The target is a non-ribosomal peptide synthetase from Gordonia, possibly a single domain of it.

Target sequence: MAVMMAELLEDIRRRAEATPRLVAVRLGEEVVSYGALHESITSYEAVMDRHGMSQEAAFHAGLMHCVPALTQIEGVAERNRVTSEIVAWLGRGIDGGEGRHLRAVS

Starting nanobody, numbered sequentially along the chain: QLQLVESGGGLVQAGGSLRLSCTASGSSDVLGWFRQGPGKEREFVAIIIVIGGLTFYVDSVKGRFTISRDNAKNTLYLQMNSLKSEDTAVYYCAALDRSGKEFAYWGKGTRVTVSS

This is the structural model for those sequences.
Amino acid sequence: MAVMMAELLEDIRRRAEATPRLVAVRLGEEVVSYGALHESITSYEAVMDRHGMSQEAAFHAGLMHCVPALTQIEGVAERNRVTSEIVAWLGRGIDGGEGRHLRAVS
Amino acid sequence: QLQLVESGGGLVQAGGSLRLSCTASGSSDVLGWFRQGPGKEREFVAIIIVIGGLTFYVDSVKGRFTISRDNAKNTLYLQMNSLKSEDTAVYYCAALDRSGKEFAYWGKGTRVTVSS
Repeated sequence: MAVMMAELLEDIRRRAEATPRLVAVRLGEEVVSYGALHESITSYEAVMDRHGMSQEAAFHAGLMHCVPALTQIEGVAERNRVTSEIVAWLGRGIDGGEGRHLRAVS
Repeated sequence: QLQLVESGGGLVQAGGSLRLSCTASGSSDVLGWFRQGPGKEREFVAIIIVIGGLTFYVDSVKGRFTISRDNAKNTLYLQMNSLKSEDTAVYYCAALDRSGKEFAYWGKGTRVTVSS
């Protein structure tokens, strides 16, 4: 069962409010907190919404902006694979129907 | 400043295909195509998130249009298949500014006319 982007973004927002310093994404030496991730996504949400684009576009733009190590991955296929793993990680607790028990993992 | 130059527009019959190109003088995190039809506001068509290569489309063009990018040539493409009269518009290449707050860089546009 696929996680809806709206549910993922709401979970990120809640975790950013509750535990802004908790690690949301770790890639190589880069460590991005829920606070930083949420802030980046929110910045892109404004411009994407203004132009009629999806929340998914805003999420991916925000993620790429705050995780520059992704720019260093050679090949589109590998970057897509790593990005998909990050998305799966961020949504890891939502599909189980236990959304209110979701916790950030560092 | 980032400069964007579109090409490839023209007149095409409904059901036909066109490929638009946009050459960029620099880099951006997000590149895309927008269009403005007669009497309409400019609307999003497709974007590509450059780093990940992920693409997003307005619903009306899904399955018919494909955005792609050639890194070596710093060129953005829009392949438009199964064209409809409602696709008639001036198509603009656009790039997000470095702050991520606005699509700040725009080409002059290339006109696409789809005849019935």

Every structure and outcome here comes from computational prediction of the binding interface, not from measurement.

Q: Is the V30I/K101I variant predicted to bind the target less well than the starting nanobody?

A: No, it is predicted to bind better, and it becomes the parent, the best design so far and the base for further swaps. Binder residue 30 moves from the target's Met48 to Tyr44. Lys101 made a backbone hydrogen bond to target Arg50, whereas Ile101 rests against Ser43 and Tyr44. Nonpolar cover for that tyrosine may explain the gain, though neither swap is tested alone.

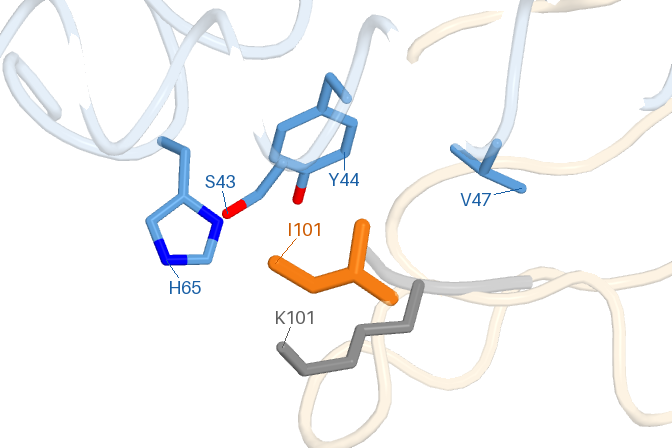
K101I is shown with the old side chain in gray, the new in orange, and target Ser43, Tyr44, Val47 and His65 in blue. Dashes in these pictures mark polar contacts in a single prediction; some don't hold up in repeat predictions, and the text doesn't count them.

Q: Is E102W/F103Y expected to give the target a stronger partner than the parent?

A: No, a far weaker one. In the parent, Glu102 forms a salt bridge with target Arg50 and a hydrogen bond with His51, while Phe103 lies against the target's Val47, His51 and Met53. The variant cannot be placed reliably. Tryptophan cannot keep the charge pair, a plausible cause, but the tyrosine's added hydroxyl may also matter.

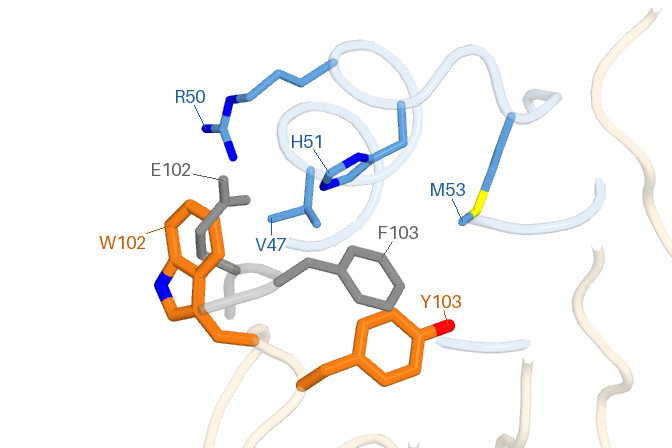
E102W/F103Y is shown with target Val47, Arg50, His51 and Met53.

Q: Would I51T/E102K be a step backward for this binder?

A: Yes, predicted binding worsens greatly, and no dependable complex emerges. Threonine shortens the nonpolar side chain that met target Thr71. Lysine puts a positive charge where glutamate paired with the target's positive Arg50, so repulsion is a likely contributor.

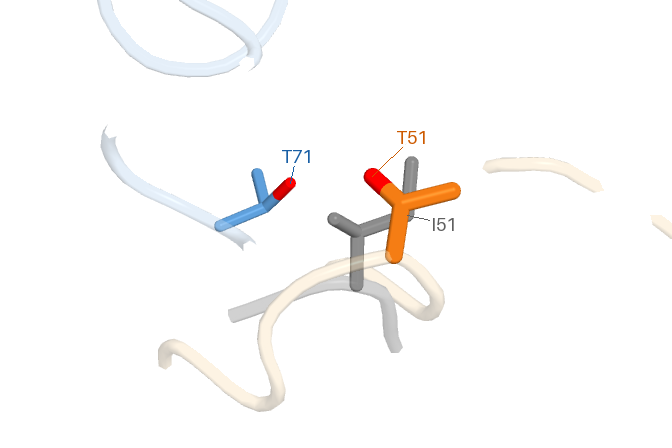
I51T is shown beside target Thr71.

Q: Would I49Q/G52A/R98K hurt how this binder sticks to the target?

A: Yes, it is predicted to hurt badly. The parent's Ile49 contacts target His60 and Ala61, its Gly52 makes a backbone hydrogen bond to Arg79, and its Arg98 leans on His65. Polar glutamine may suit the isoleucine's site poorly, but with the variant's placement uncertain, the contacts cannot assign blame.

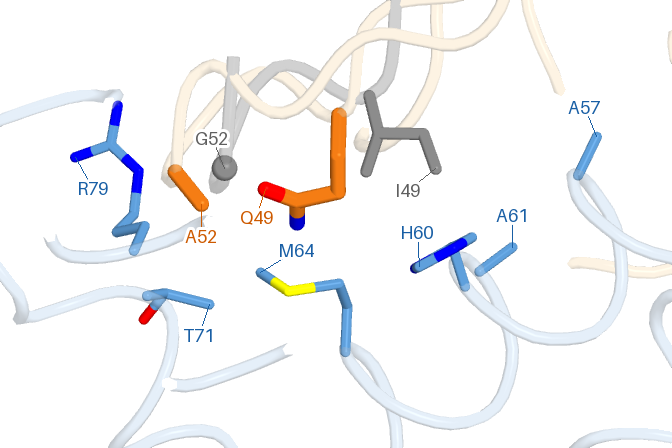
I49Q/G52A is shown near target His60, Ala61, Met64 and Arg79.

Q: Does the G53D/R98T variant bind less well than the parent in the model?

A: No, it is predicted to bind better, and both swaps carry forward. Binder residue 53 trades a faint contact with target Arg79 for faint ones with Val76 and Asn80. Thr98 only grazes the target's Tyr44 and His65, where arginine packed against His65, and binder Ile49 loses target His60. These contacts do not explain the gain.

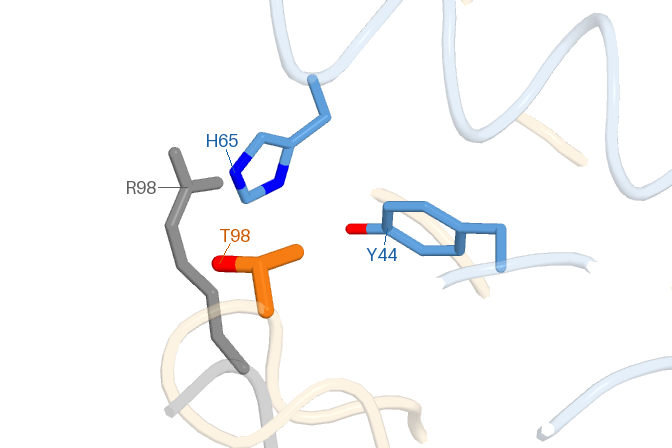
R98T is shown with target Tyr44 and His65.

Q: Should L54Q/F56Y give the target a stronger partner than the parent?

A: No, a roughly equivalent one is predicted, so the parent stays. Gln54 lies on target His60, as leucine did. Tyr56 keeps the ring against target Glu56 and Ala57 and adds a hydrogen bond to that glutamate's backbone. Binder Arg69 also nears the target's Arg79, and these like charges may offset any benefit.

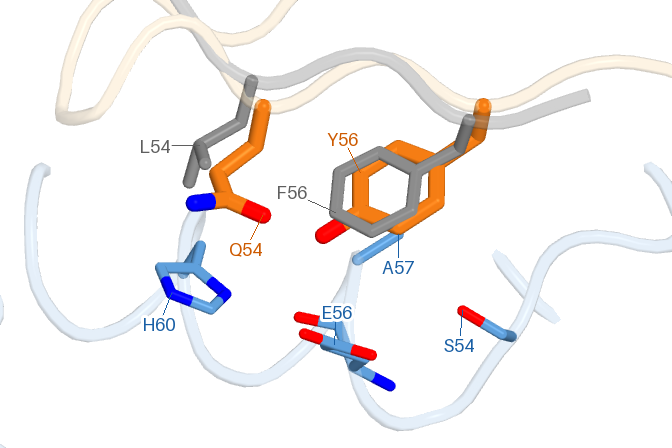
L54Q/F56Y is shown with target Ser54, Glu56, Ala57 and His60.

Q: Would D53M/F56I/F103S set this binder back?

A: Yes, modelled binding worsens sharply. Ser103 has no stable contact where phenylalanine met target His51 and Met53, and Ile56 keeps target Ala57 but loses Glu56. The binder's residue 53 remains peripheral, now brushing target Arg79. The whole nanobody shifts, and its Asp29 and Ile30 leave target Met64, suggesting that the two rings help hold its orientation.

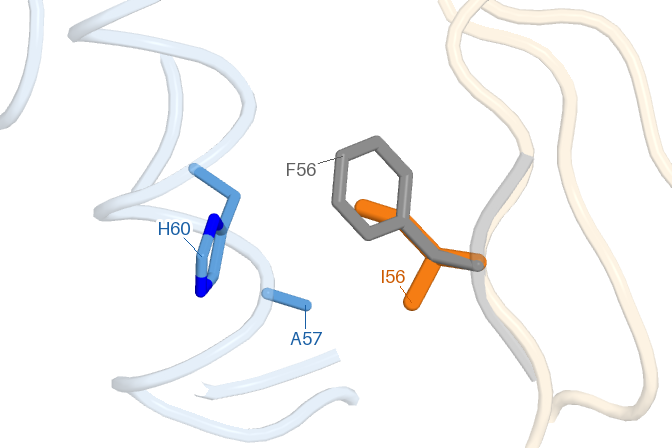
F56I is shown near target Ala57 and His60, with the parent laid onto the variant's pose.

Q: Would L54I/F56W weaken this binder's hold on the target?

A: Yes, it is predicted to. Ile54 preserves the contact with target His60, but Trp56 lies on the target's Met53 and Ser54 instead of Glu56 and Ala57. The larger ring may not fit where phenylalanine and tyrosine both sit.

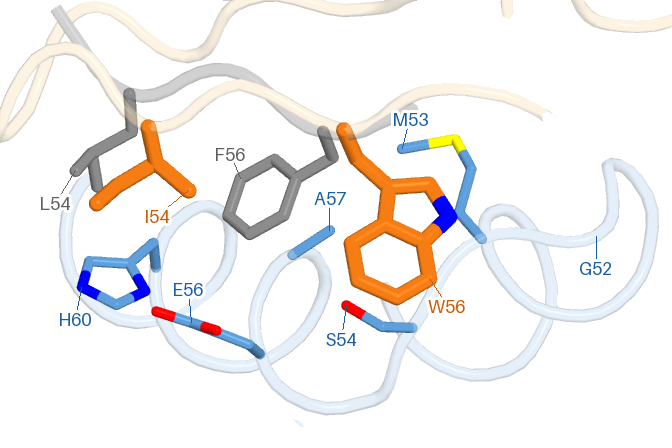
L54I/F56W is shown with target Met53, Ser54, Glu56, Ala57 and His60.

Q: Is the D29L/F56I/L96P variant computed to bind less well than the parent?

A: Yes, far less well, with no trustworthy binding position. The swaps alter the parent's contacts with target Met64 (from Asp29), Glu56 and Ala57 (from Phe56), and Tyr44 (from Leu96). Losing the ring may cost packing, and proline, which restricts the backbone, may distort the binder's loop.

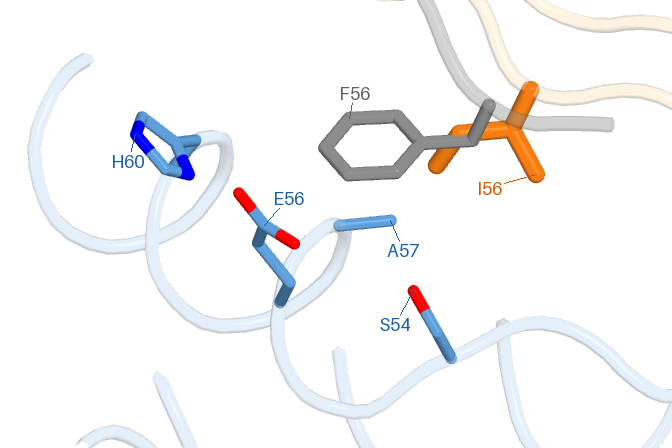
F56I is shown with target Ser54, Glu56, Ala57 and His60.

Q: Could you check whether I101P/E102D gives the target a stronger partner than the parent?

A: It gives a weaker one in the prediction. Ile101 covered target Ser43, Tyr44 and His65, whereas Pro101 only skims Val47. Asp102 keeps both the salt bridge to target Arg50 and the hydrogen bond to His51, and also meets Val47. The lost isoleucine packing therefore seems the likelier cause.

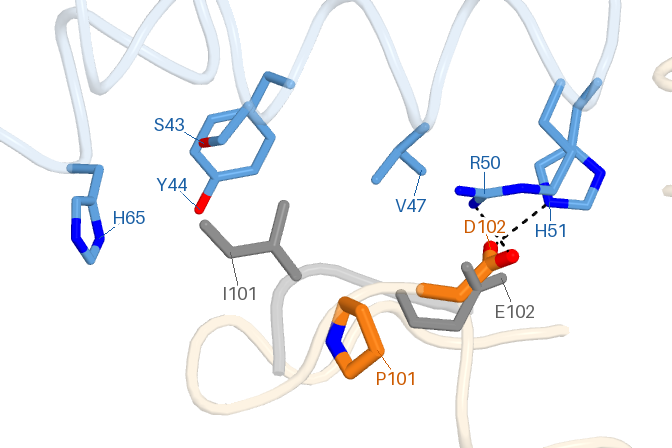
I101P/E102D is shown with target Ser43, Tyr44, Val47, Arg50, His51 and His65.

Q: Would F56Y/T98K be a step backward?

A: Yes, predicted binding is much worse. Tyr56 retains the ring's contacts with target Glu56 and Ala57. Lys98 makes a backbone hydrogen bond to target His65, which threonine only grazed, but binder Ile101 loses the target's Ser43 and Tyr44. Since F56Y is tolerated alongside L54Q, suspicion falls on the lysine disturbing its loop.

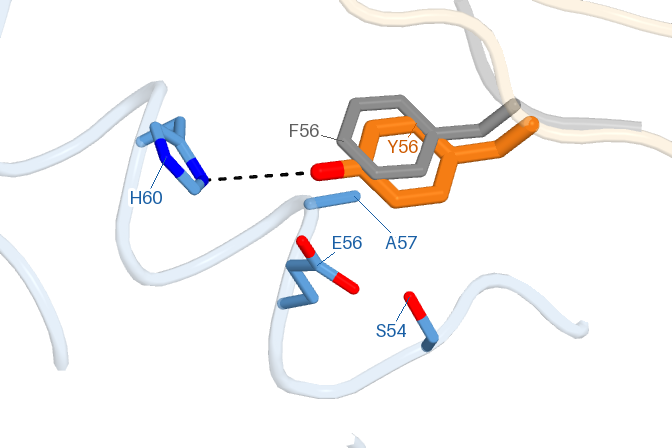
F56Y is shown beside target Ser54, Glu56, Ala57 and His60.

Q: Would I30R/G52T/F56L hurt how the nanobody sticks?

A: Yes, it is expected to hurt severely, and the model finds no convincing arrangement. In this parent, Ile30 sits on target Ala61 and Met64, a nonpolar patch that probably suits arginine poorly. The other swaps put at risk Gly52's backbone hydrogen bond to target Asn80 and remove the ring lying on target Glu56 and Ala57.

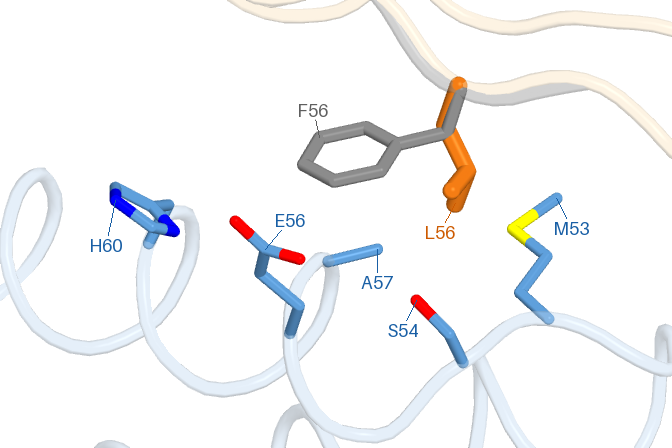
F56L is shown near target Glu56, Ala57 and His60, with the variant laid onto the parent's pose.

Q: Is the D29I/I47S variant predicted to bind less well than the parent?

A: No, about as well, and the parent is retained. Ile29 keeps aspartate's contact with target Met64 and adds Tyr44. Ser47 hardly reaches target Met53, where isoleucine met both Met48 and Met53. Binder Ile30 also loses target Met64, and binder Phe34 loses target Met53. Gains and losses may cancel.

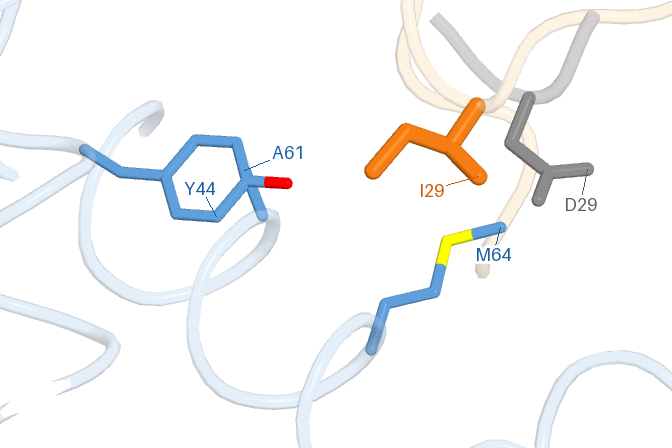
D29I is shown with target Tyr44, Ala61 and Met64.

Q: Is I30V/G52A/F103A expected to make a stronger partner for the target?

A: No, a much weaker one, whose position cannot be settled. Alanine cannot replace the Phe103 ring against target His51 and Met53, which may be the main cost. However, the swaps also trim Ile30, which met target Ala61 and Met64, and alter Gly52, which bonded to target Asn80.

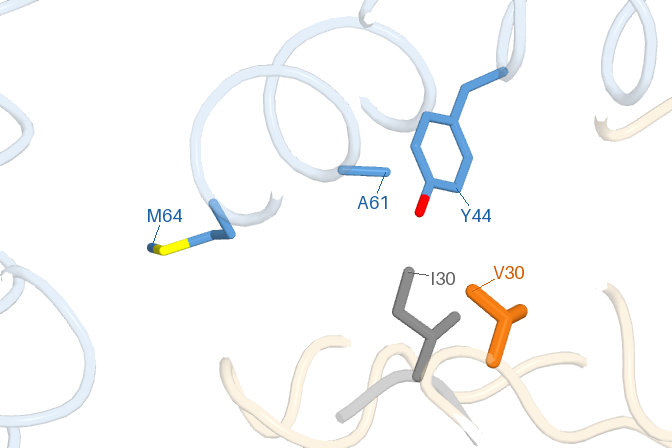
I30V is shown near target Tyr44, Ala61 and Met64.

Q: Would G52A/E102N move this binder backward?

A: Yes, computed binding worsens. Neutral Asn102 loses the links to target Arg50 and His51 and merely brushes Val47. Ala52 gives up the backbone hydrogen bond to target Asn80, lightly touching it and Arg79. Binder Ile49 and Phe56 gain contact with target His60, apparently too little to replace the polar bonds.

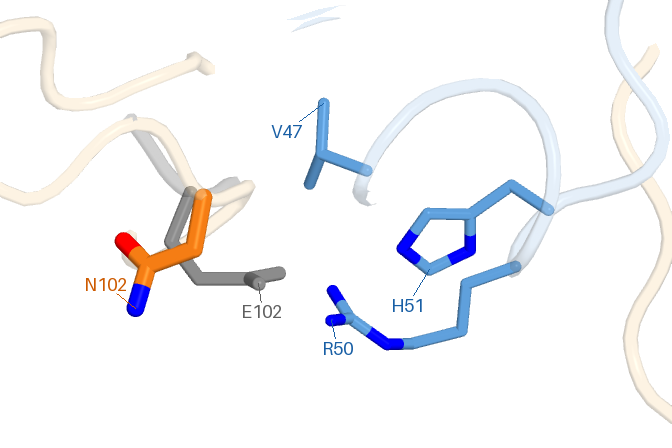
E102N is shown with target Val47, Arg50 and His51.

Q: Would I47V/I51V hurt this binder's grip?

A: No, it is predicted to have no real effect, and the parent stays. Val47 keeps target Met53 but loses Met48, and Val51 keeps target Met64 and Leu70 but loses Thr71. Binder Phe34 also leaves target Met53. Valine is still branched and nonpolar, which seems sufficient at both sites.

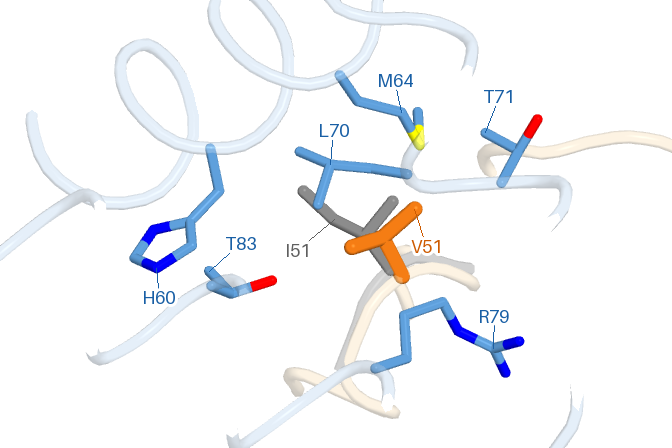
I51V is shown with target Met64, Leu70, Thr71 and Arg79.

Q: Does the modelled D29E/F103L variant bind less well than the parent?

A: Yes, less well. Glu29 preserves aspartate's charge and its contact with target Met64. Leu103 reaches target His51 but not Met53, whereas phenylalanine spanned both, suggesting that this site needs a broad ring as well as nonpolar character.

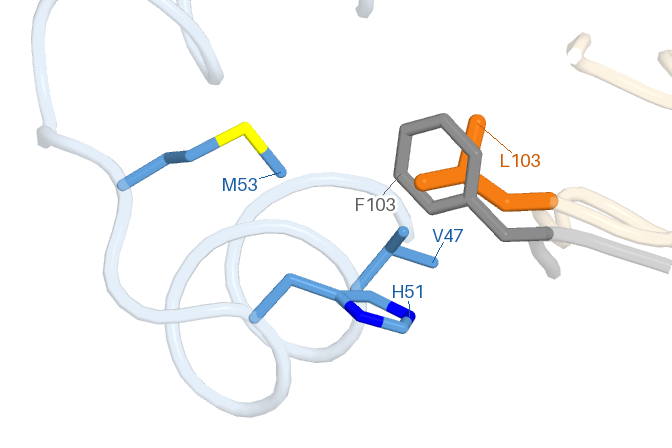
F103L is shown with target Val47, His51 and Met53.

Q: Should I51V/G52R/L96F give the target a stronger partner than the parent?

A: Yes, a far stronger one is predicted, and all three swaps are kept. Arg52 retains glycine's backbone hydrogen bond to target Asn80, adds hydrogen bonds to His60 and Asn80, and lies along Met64, Arg79, Asn80 and Thr83. Val51 leaves the target's Met64, Leu70 and Thr71 to rest on Arg79, with a backbone hydrogen bond to it. Phe96 keeps leucine's contact with target Tyr44 and adds Val47. A few contacts elsewhere come and go. Arginine's long stem and polar tip plausibly contribute much of the gain, though no variant isolates it.

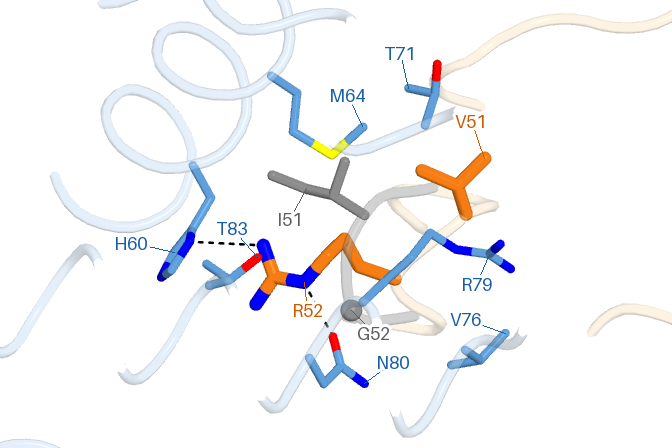
I51V/G52R is shown with target His60, Met64, Arg79, Asn80 and Thr83.

The best design overall carries V30I/I51V/G52R/G53D/L96F/R98T/K101I. It is predicted to bind far better than the start, with a confidently modelled interface.

Final sequence: QLQLVESGGGLVQAGGSLRLSCTASGSSDILGWFRQGPGKEREFVAIIIVVRDLTFYVDSVKGRFTISRDNAKNTLYLQMNSLKSEDTAVYYCAAFDTSGIEFAYWGKGTRVTVSS

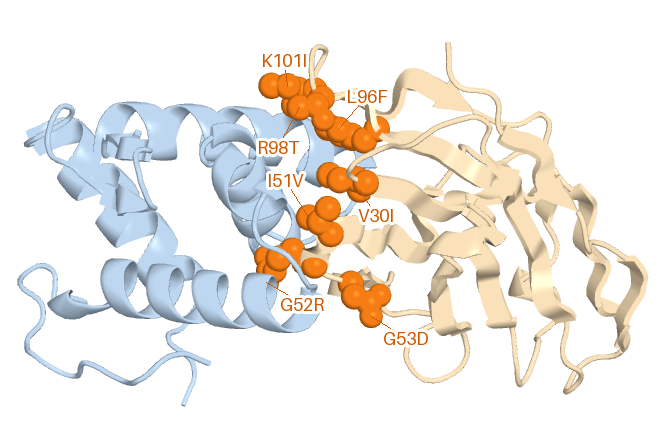
The final complex is shown with the target in pale blue, the binder in pale orange, and side chains that differ from the start as orange spheres.

The predictions favor a binder that combines nonpolar packing with two polar anchors. One is an acidic side chain at binder position 102, paired with target Arg50 and His51. The other is Arg52, reaching target His60 and Asn80, with neighboring Val51 against target Arg79.

Around these, they favor phenylalanine at binder position 103 for target His51 and Met53, and a phenylalanine-sized ring at 56 for target Glu56 and Ala57. Nonpolar Phe96 and Ile101 cover the target's Tyr44 region, while Ile49 meets its His60, Ala61 and Met64. Binder positions 29, 47 and 54 appear more forgiving.

The predictions argue against removing or reversing the binder's charge at 102, shrinking the ring at 103, and placing aliphatic residues or tryptophan at 56. Proline at 96 or 101 and lysine at 98 also appear only in poorer variants. Because every variant combines swaps, each of these preferences remains an inference.